How can a nanobody grip a surface that mixes charged side chains, hydrophobic patches and exposed backbone? The site on SWR1-complex protein 7 from Nakaseomyces poses this problem with a loop flanked by helices. Covering nonpolar atoms pays, but any polar group taken away from water needs a new partner.

Target sequence: MTESEYSSKVRLLILQILLQHQQSLVMKNKDLDIKKLLVEPVIDIEVMNNCQSNTFLKLNAPTVSKLTVRNLRFLVEEWLSEGIPNVPKEETTIITLANYYYSKRINELEEKELPTIRSEAKELFDRLK

Starting nanobody: EVQLQASGGGLVQAGGSLRLSCAASRSPIHADSDGWYRQAPGKQRELVASIISHDHAYYPDSVKGRFAISRDNAENTVYLQMNSLKPEDTAVYYCNTSNQVRQAFWGQGTQVTVSS

Modelled complex:
Amino acid sequence: MTESEYSSKVRLLILQILLQHQQSLVMKNKDLDIKKLLVEPVIDIEVMNNCQSNTFLKLNAPTVSKLTVRNLRFLVEEWLSEGIPNVPKEETTIITLANYYYSKRINELEEKELPTIRSEAKELFDRLK
Amino acid sequence: EVQLQASGGGLVQAGGSLRLSCAASRSPIHADSDGWYRQAPGKQRELVASIISHDHAYYPDSVKGRFAISRDNAENTVYLQMNSLKPEDTAVYYCNTSNQVRQAFWGQGTQVTVSS
Repeated sequence: MTESEYSSKVRLLILQILLQHQQSLVMKNKDLDIKKLLVEPVIDIEVMNNCQSNTFLKLNAPTVSKLTVRNLRFLVEEWLSEGIPNVPKEETTIITLANYYYSKRINELEEKELPTIRSEAKELFDRLK
Repeated sequence: EVQLQASGGGLVQAGGSLRLSCAASRSPIHADSDGWYRQAPGKQRELVASIISHDHAYYPDSVKGRFAISRDNAENTVYLQMNSLKPEDTAVYYCNTSNQVRQAFWGQGTQVTVSS
């Protein structure tokens, strides 16, 4: 089930936590193939605990506290399967997905949030005069 | 409503260069990704370049090192720079832009012909 409640900034943070975990696993066991982990990442209780303890995720995606490891694995598999428009499937990894959601976040800030913040600041400033 | 217009095709000798452009005509597209595709007669349309940020471009091996995609958000235009062109690059080239809700917008094709 794909939900709009997982915004670009939430997906980006989950993917960053996940990527850091894969890197940590490879540092501990050099036999692990990082290329395989970027397509089929290990999602275990440590990843889940890191997501659930994250303050930003608690605030912006409270449903994360209700996920199981299996649910999180399913979500990440859905994001990988959904892929990225104009990017071939063989180039879709947790890194390329993170770059995609980072780009979406930058676009959101530049096109929507920054102008709104400027407008609200101007209104507040005008009221204080 | 968004309309894309692809241009810059033409006839060029092998080893030459062309620059394709694809522009939205009426209003800006909040593009999350862009792509260039090509289709030769009797073949399937294939991706030749895509970009999801200023630094993240993807190319198949057949064009890697020769083609470069870029996007100018101020001009609302995506470009494909094609260098060291070969006869096998002959095709109709199409641009695609995907917005923040995964809606795809295609441009008209532009013919590129590379003579030996």

All structures here are modelled, and every verdict on binding is a prediction drawn from them, not a measurement. Numbering is sequential along each chain and follows no antibody scheme. Changes are always in the binder.

## Variant 1: D34Y+S98G

Problem: D34 in CDR1 grazes target N86, and S98 in CDR3 rests on target P85. What does D34Y+S98G do to the starting design?

Solution: By the model, it becomes far less likely to bind. No reliable pose emerges. Tyrosine may crowd the site, or glycine may loosen CDR3.

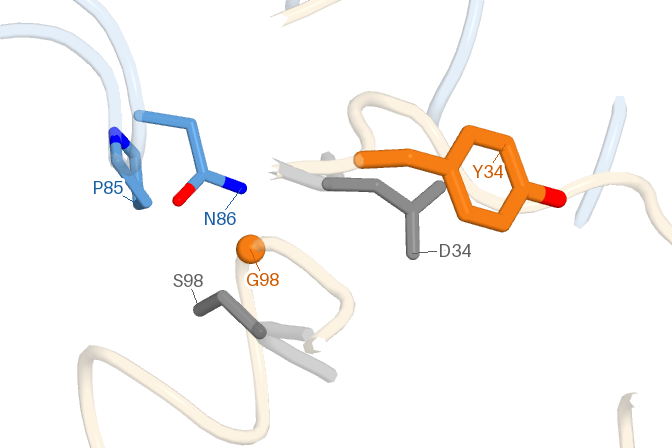
D34Y+S98G near target P85 and N86, with old side chains gray, new ones orange and target residues blue. Throughout, dashed lines are the polar contacts of just the one model drawn; some don't hold up in repeat predictions, and the text doesn't count them.

## Variant 2: D32Y+G35V

Problem: In CDR1, D32 lies against target Y100 and K104, forms a salt bridge with K104 and hydrogen-bonds to N107. G35 brushes target N86. How does D32Y+G35V fare?

Solution: Binding is predicted to be much less likely than for the start. The model finds no convincing placement, perhaps because the salt bridge is gone or valine lacks room.

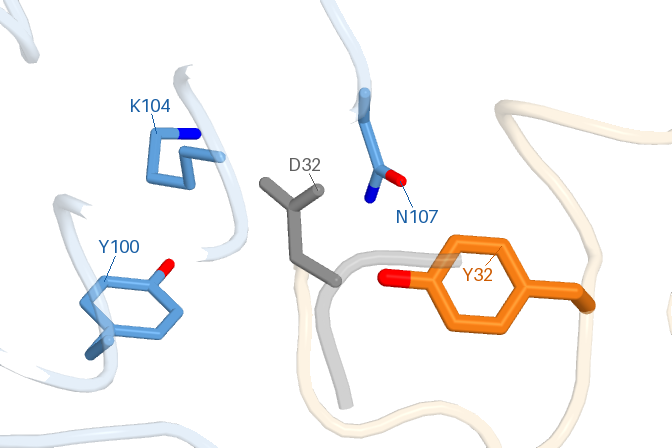
D32Y, overlaid on the earlier pose, with target Y100, K104 and N107.

## Variant 3: I52Y+S98V

Problem: I52 in CDR2 touches target I84, V87, N99 and Y100, and its backbone hydrogen-bonds to S103. Binder S98 meets target P85. What follows from I52Y+S98V?

Solution: This variant is more likely to bind, by the model, and becomes the running best. Y52 lies against target I84, Y100 and S103, while V98 keeps the P85 contact. Binder S33 now also presses on that proline, though A31 and D32 lose their hydrogen bonds to target N107. Better nonpolar packing may explain the gain, but neither change can be credited alone.

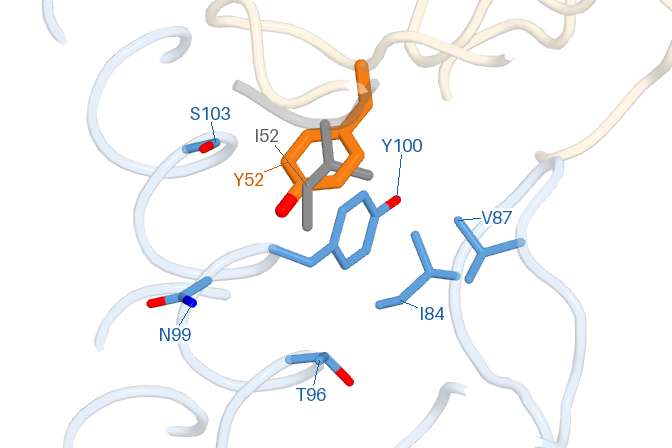
I52Y among target I84, V87, Y100 and S103.

## Variant 4: Y52H

Problem: Y52 now contacts target I84, Y100 and S103. What happens with the smaller ring of Y52H?

Solution: The model rates it less likely to bind than the running best. H52 only skims target I84 through V87, and binder S33 loses its hold on target P85. Histidine is probably too small or polar to replace tyrosine here.

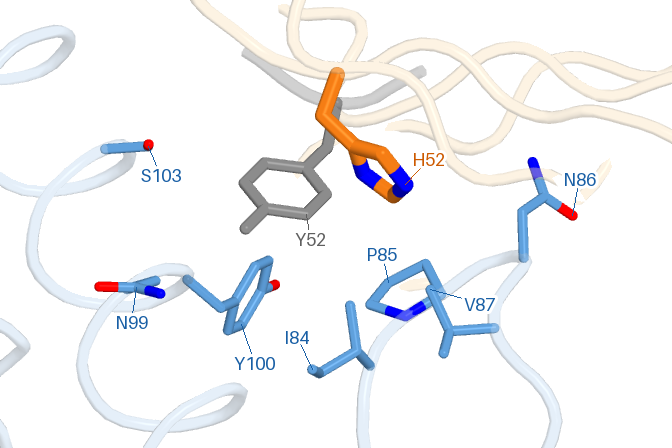
Y52H beside target I84 through V87, Y100 and S103.

## Variant 5: N96L+R102Y

Problem: In CDR3, N96 hydrogen-bonds to target N86. R102 makes a salt bridge with target E82, touches P85 and bonds to the backbone of E82 and G83. What comes of N96L+R102Y?

Solution: Predicted binding becomes far less likely, with no dependable pose. Leucine's side chain cannot hydrogen-bond and tyrosine has no positive charge, so either could remove an anchor.

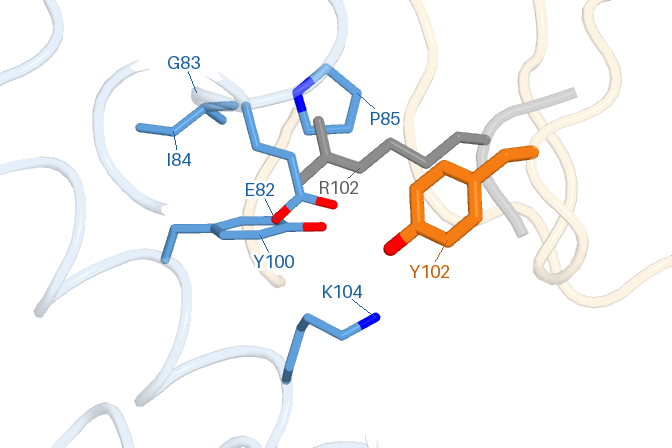
R102Y, overlaid on the earlier pose, near target E82, G83 and P85.

## Variant 6: Y52P

Problem: Y52P puts proline in place of the ring lying on target I84, Y100 and S103. How does the design respond?

Solution: It is far less likely to bind, by the model. P52 keeps no lasting target contact. Binder H54 gains a backbone hydrogen bond to target S103, while binder Q100 loses a bond to target K104. The missing packing probably matters, and proline may also distort CDR2.

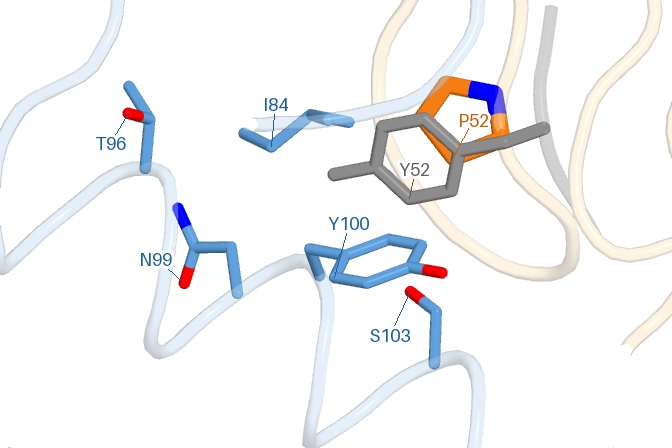
Y52P with target I84, Y100 and S103.

## Variant 7: H54Y+R102N

Problem: H54 in CDR2 touches target S103, I106 and N107, bonding to the N107 backbone. R102 pairs with target E82. Where does H54Y+R102N lead?

Solution: The model judges binding much less likely and cannot settle on a pose. Asparagine lacks arginine's reach and charge, a plausible cause, although the bulkier Y54 could also contribute.

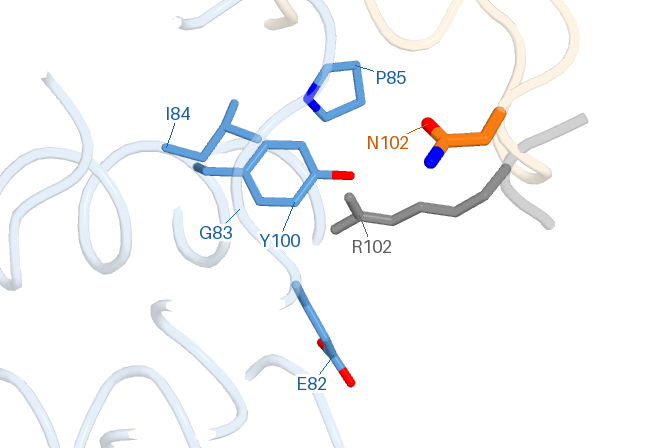
R102N near target E82, G83 and P85.

## Variant 8: Y58D

Problem: Y58 in CDR2 lies against target P88 and E91. What is the effect of Y58D?

Solution: This single change leaves the design far less likely to bind, by the model. No trustworthy pose results. Aspartate probably gives up the ring's packing on proline while bringing a negative charge near target E91.

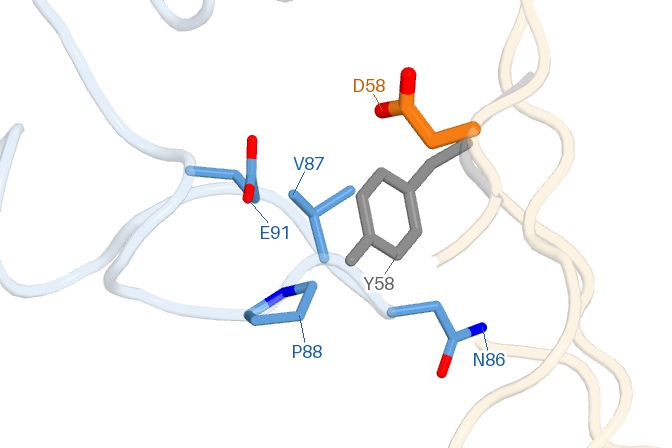
Y58D, overlaid on the earlier pose, beside target P88 and E91.

## Variant 9: G35N+Y52E

Problem: G35 scarcely reaches target N86, while Y52 covers target I84, Y100 and S103. How does G35N+Y52E compare with the running best?

Solution: Binding is computed to be far less likely, and the placement is uncertain. Burying glutamate against nonpolar groups may be costly, or asparagine may not fit where glycine does.

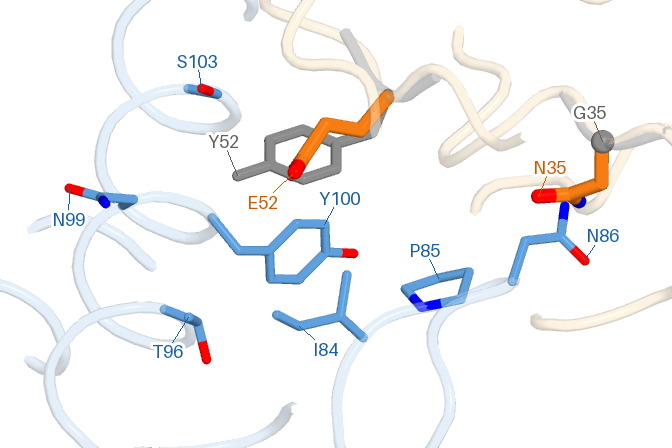
G35N+Y52E, overlaid on the earlier pose, with target I84, N86 and Y100.

## Variant 10: S53L

Problem: S53 in CDR2 sits against target S103. What does the larger side chain of S53L bring?

Solution: In the model, the variant is less likely to bind. L53 reaches target Y100 as well as S103, but binder Y52 trades target S103 for V87, and binder Q100 loses a hydrogen bond to target K104. Leucine seems to gain its contact by unsettling others.

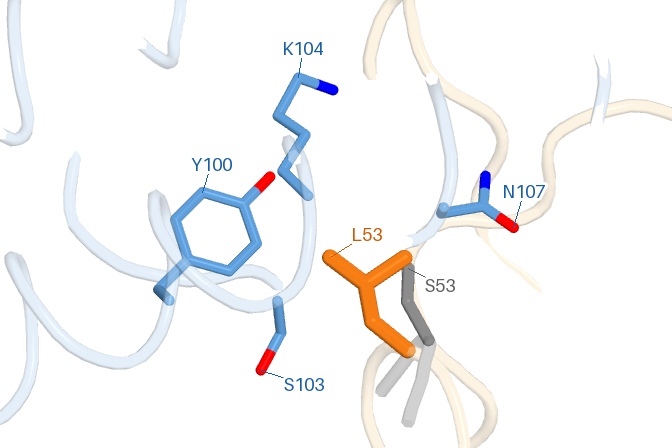
S53L near target Y100, S103 and K104.

## Variant 11: S33A+S50Q

Problem: S33 in CDR1 hydrogen-bonds to target N86 and the P85 backbone. S50 in CDR2 touches N86 and bonds to its backbone. What results from S33A+S50Q?

Solution: The pair makes predicted binding much less likely, leaving no credible pose. Alanine removes a hydroxyl, and glutamine may be too long for serine's close approach to the loop.

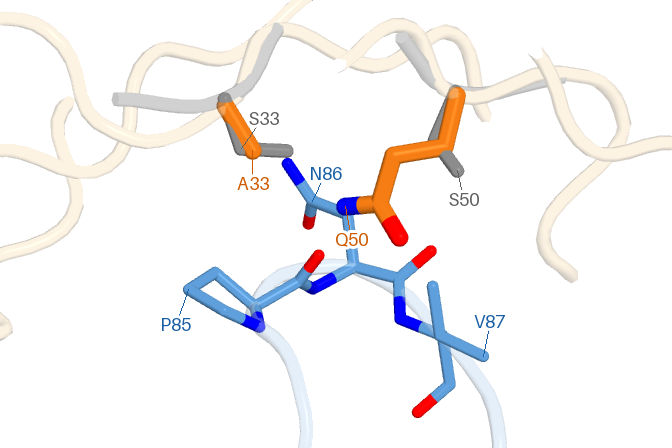
S33A+S50Q, overlaid on the earlier pose, with target P85, N86 and V87.

## Variant 12: D34L

Problem: D34 makes only glancing contact with target N86. What does D34L do?

Solution: The design is more likely to bind, by the model, so D34L joins I52Y+S98V in the running best. L34 still only grazes N86. Binder D32 regains packing with target K104 and its hydrogen bond to N107, losing one to Y100. Binder Y52 leaves target Y100 and S103 and now touches I84, V87 and T96. Leucine's own contacts do not explain the gain; removing a charge may help CDR1 settle.

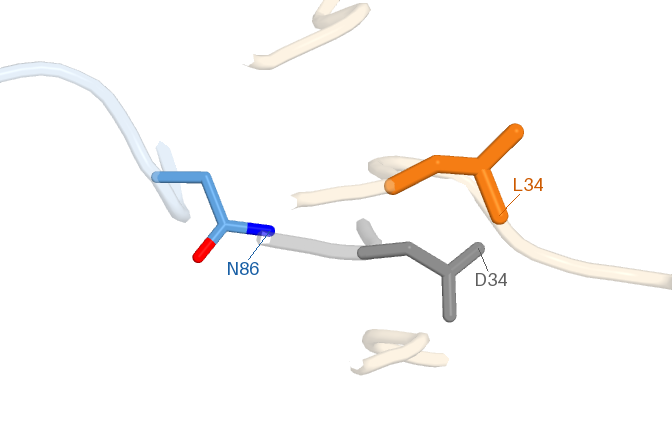
D34L beside target N86.

## Variant 13: Y52H

Problem: With L34 present and Y52 resting on target I84, V87 and T96, how does Y52H fare?

Solution: Again, the model finds histidine less likely to bind. H52 touches target I84 and Y100 and bonds to the P85 backbone. Despite some gains elsewhere, binder H30 loses packing with target E111, and binder D32 loses its K104 packing and N107 bond on the target helix. These losses may outweigh the new contacts.

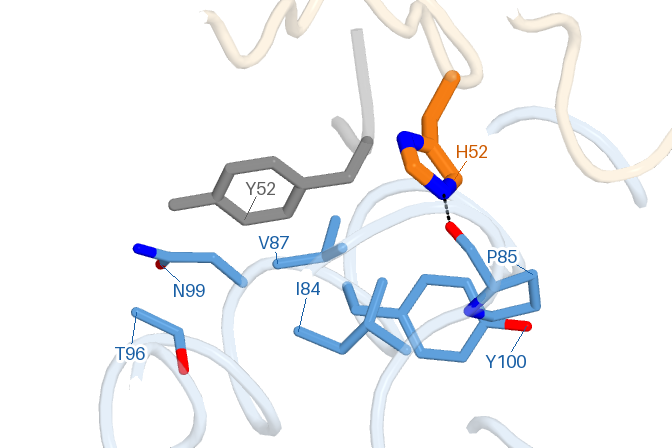
Y52H among target I84, P85, V87, T96 and Y100.

## Variant 14: S53L

Problem: In the running best, S53 now contacts target N99. What does S53L do in this setting?

Solution: This time binding is predicted to be far less likely. L53 spreads over target Y100, S103 and K104. Binder D32 loses packing with target K104 and its bond to N107, and binder Y52 leaves target T96. Leucine may compete with D32 for the same helical surface.

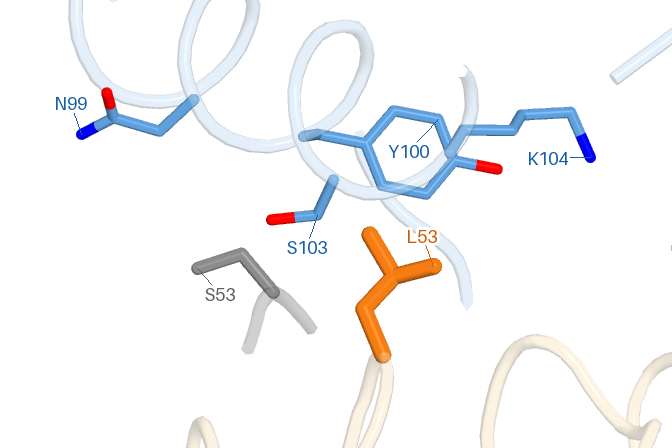
S53L with target N99, Y100, S103 and K104.

## Variant 15: S50H

Problem: S50 lies against target N86 and hydrogen-bonds to its backbone. What happens with S50H?

Solution: By the model, this variant is far less likely to bind, and it has no reliable pose. A ring probably cannot fit where the small hydroxyl meets the backbone, a reading also consistent with S33A+S50Q.

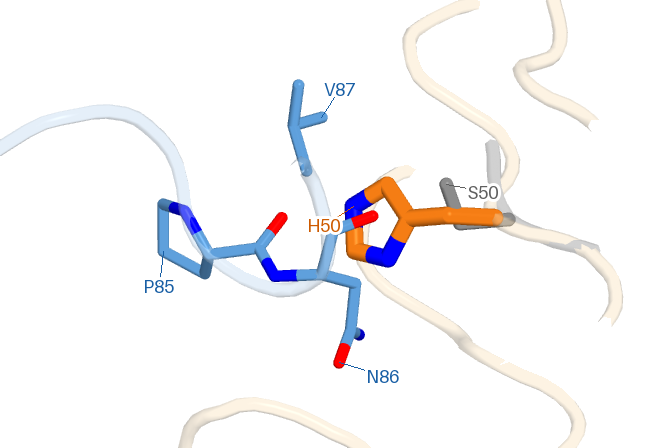
S50H, overlaid on the earlier pose, near target P85, N86 and V87.

## What the predictions favor

The overall best design carries D34L+I52Y+S98V. It is far more likely to bind than the start, by the model, with moderate confidence in its interface.

Final nanobody: EVQLQASGGGLVQAGGSLRLSCAASRSPIHADSLGWYRQAPGKQRELVASIYSHDHAYYPDSVKGRFAISRDNAENTVYLQMNSLKPEDTAVYYCNTVNQVRQAFWGQGTQVTVSS

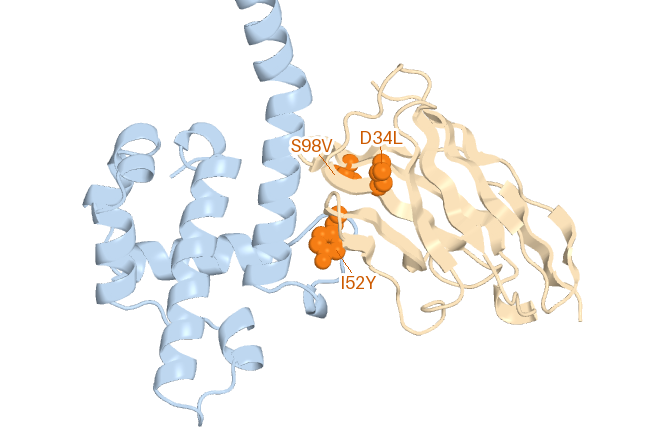
The final complex, with the target pale blue, the binder pale orange and the side chains of D34L+I52Y+S98V as orange spheres.

The predictions favor a binder that surrounds target N86 with hydrogen-bonding groups, here S33, Y37, S50 and N96. Around this polar center they favor nonpolar packing: Y52 against target I84 and V87, Y58 against target P88, and V98 against target P85, though valine is never tested alone. At binder position 34, leucine is preferred to aspartate despite little contact.

Complementary charges complete the modelled interface, with binder D32 facing target K104 and binder R102 facing target E82. Both look worth keeping, although the evidence comes from paired changes.

The predictions favor small serines at binder positions 50 and 53. They argue against bulk there, against histidine or proline at 52, and against aspartate at 58.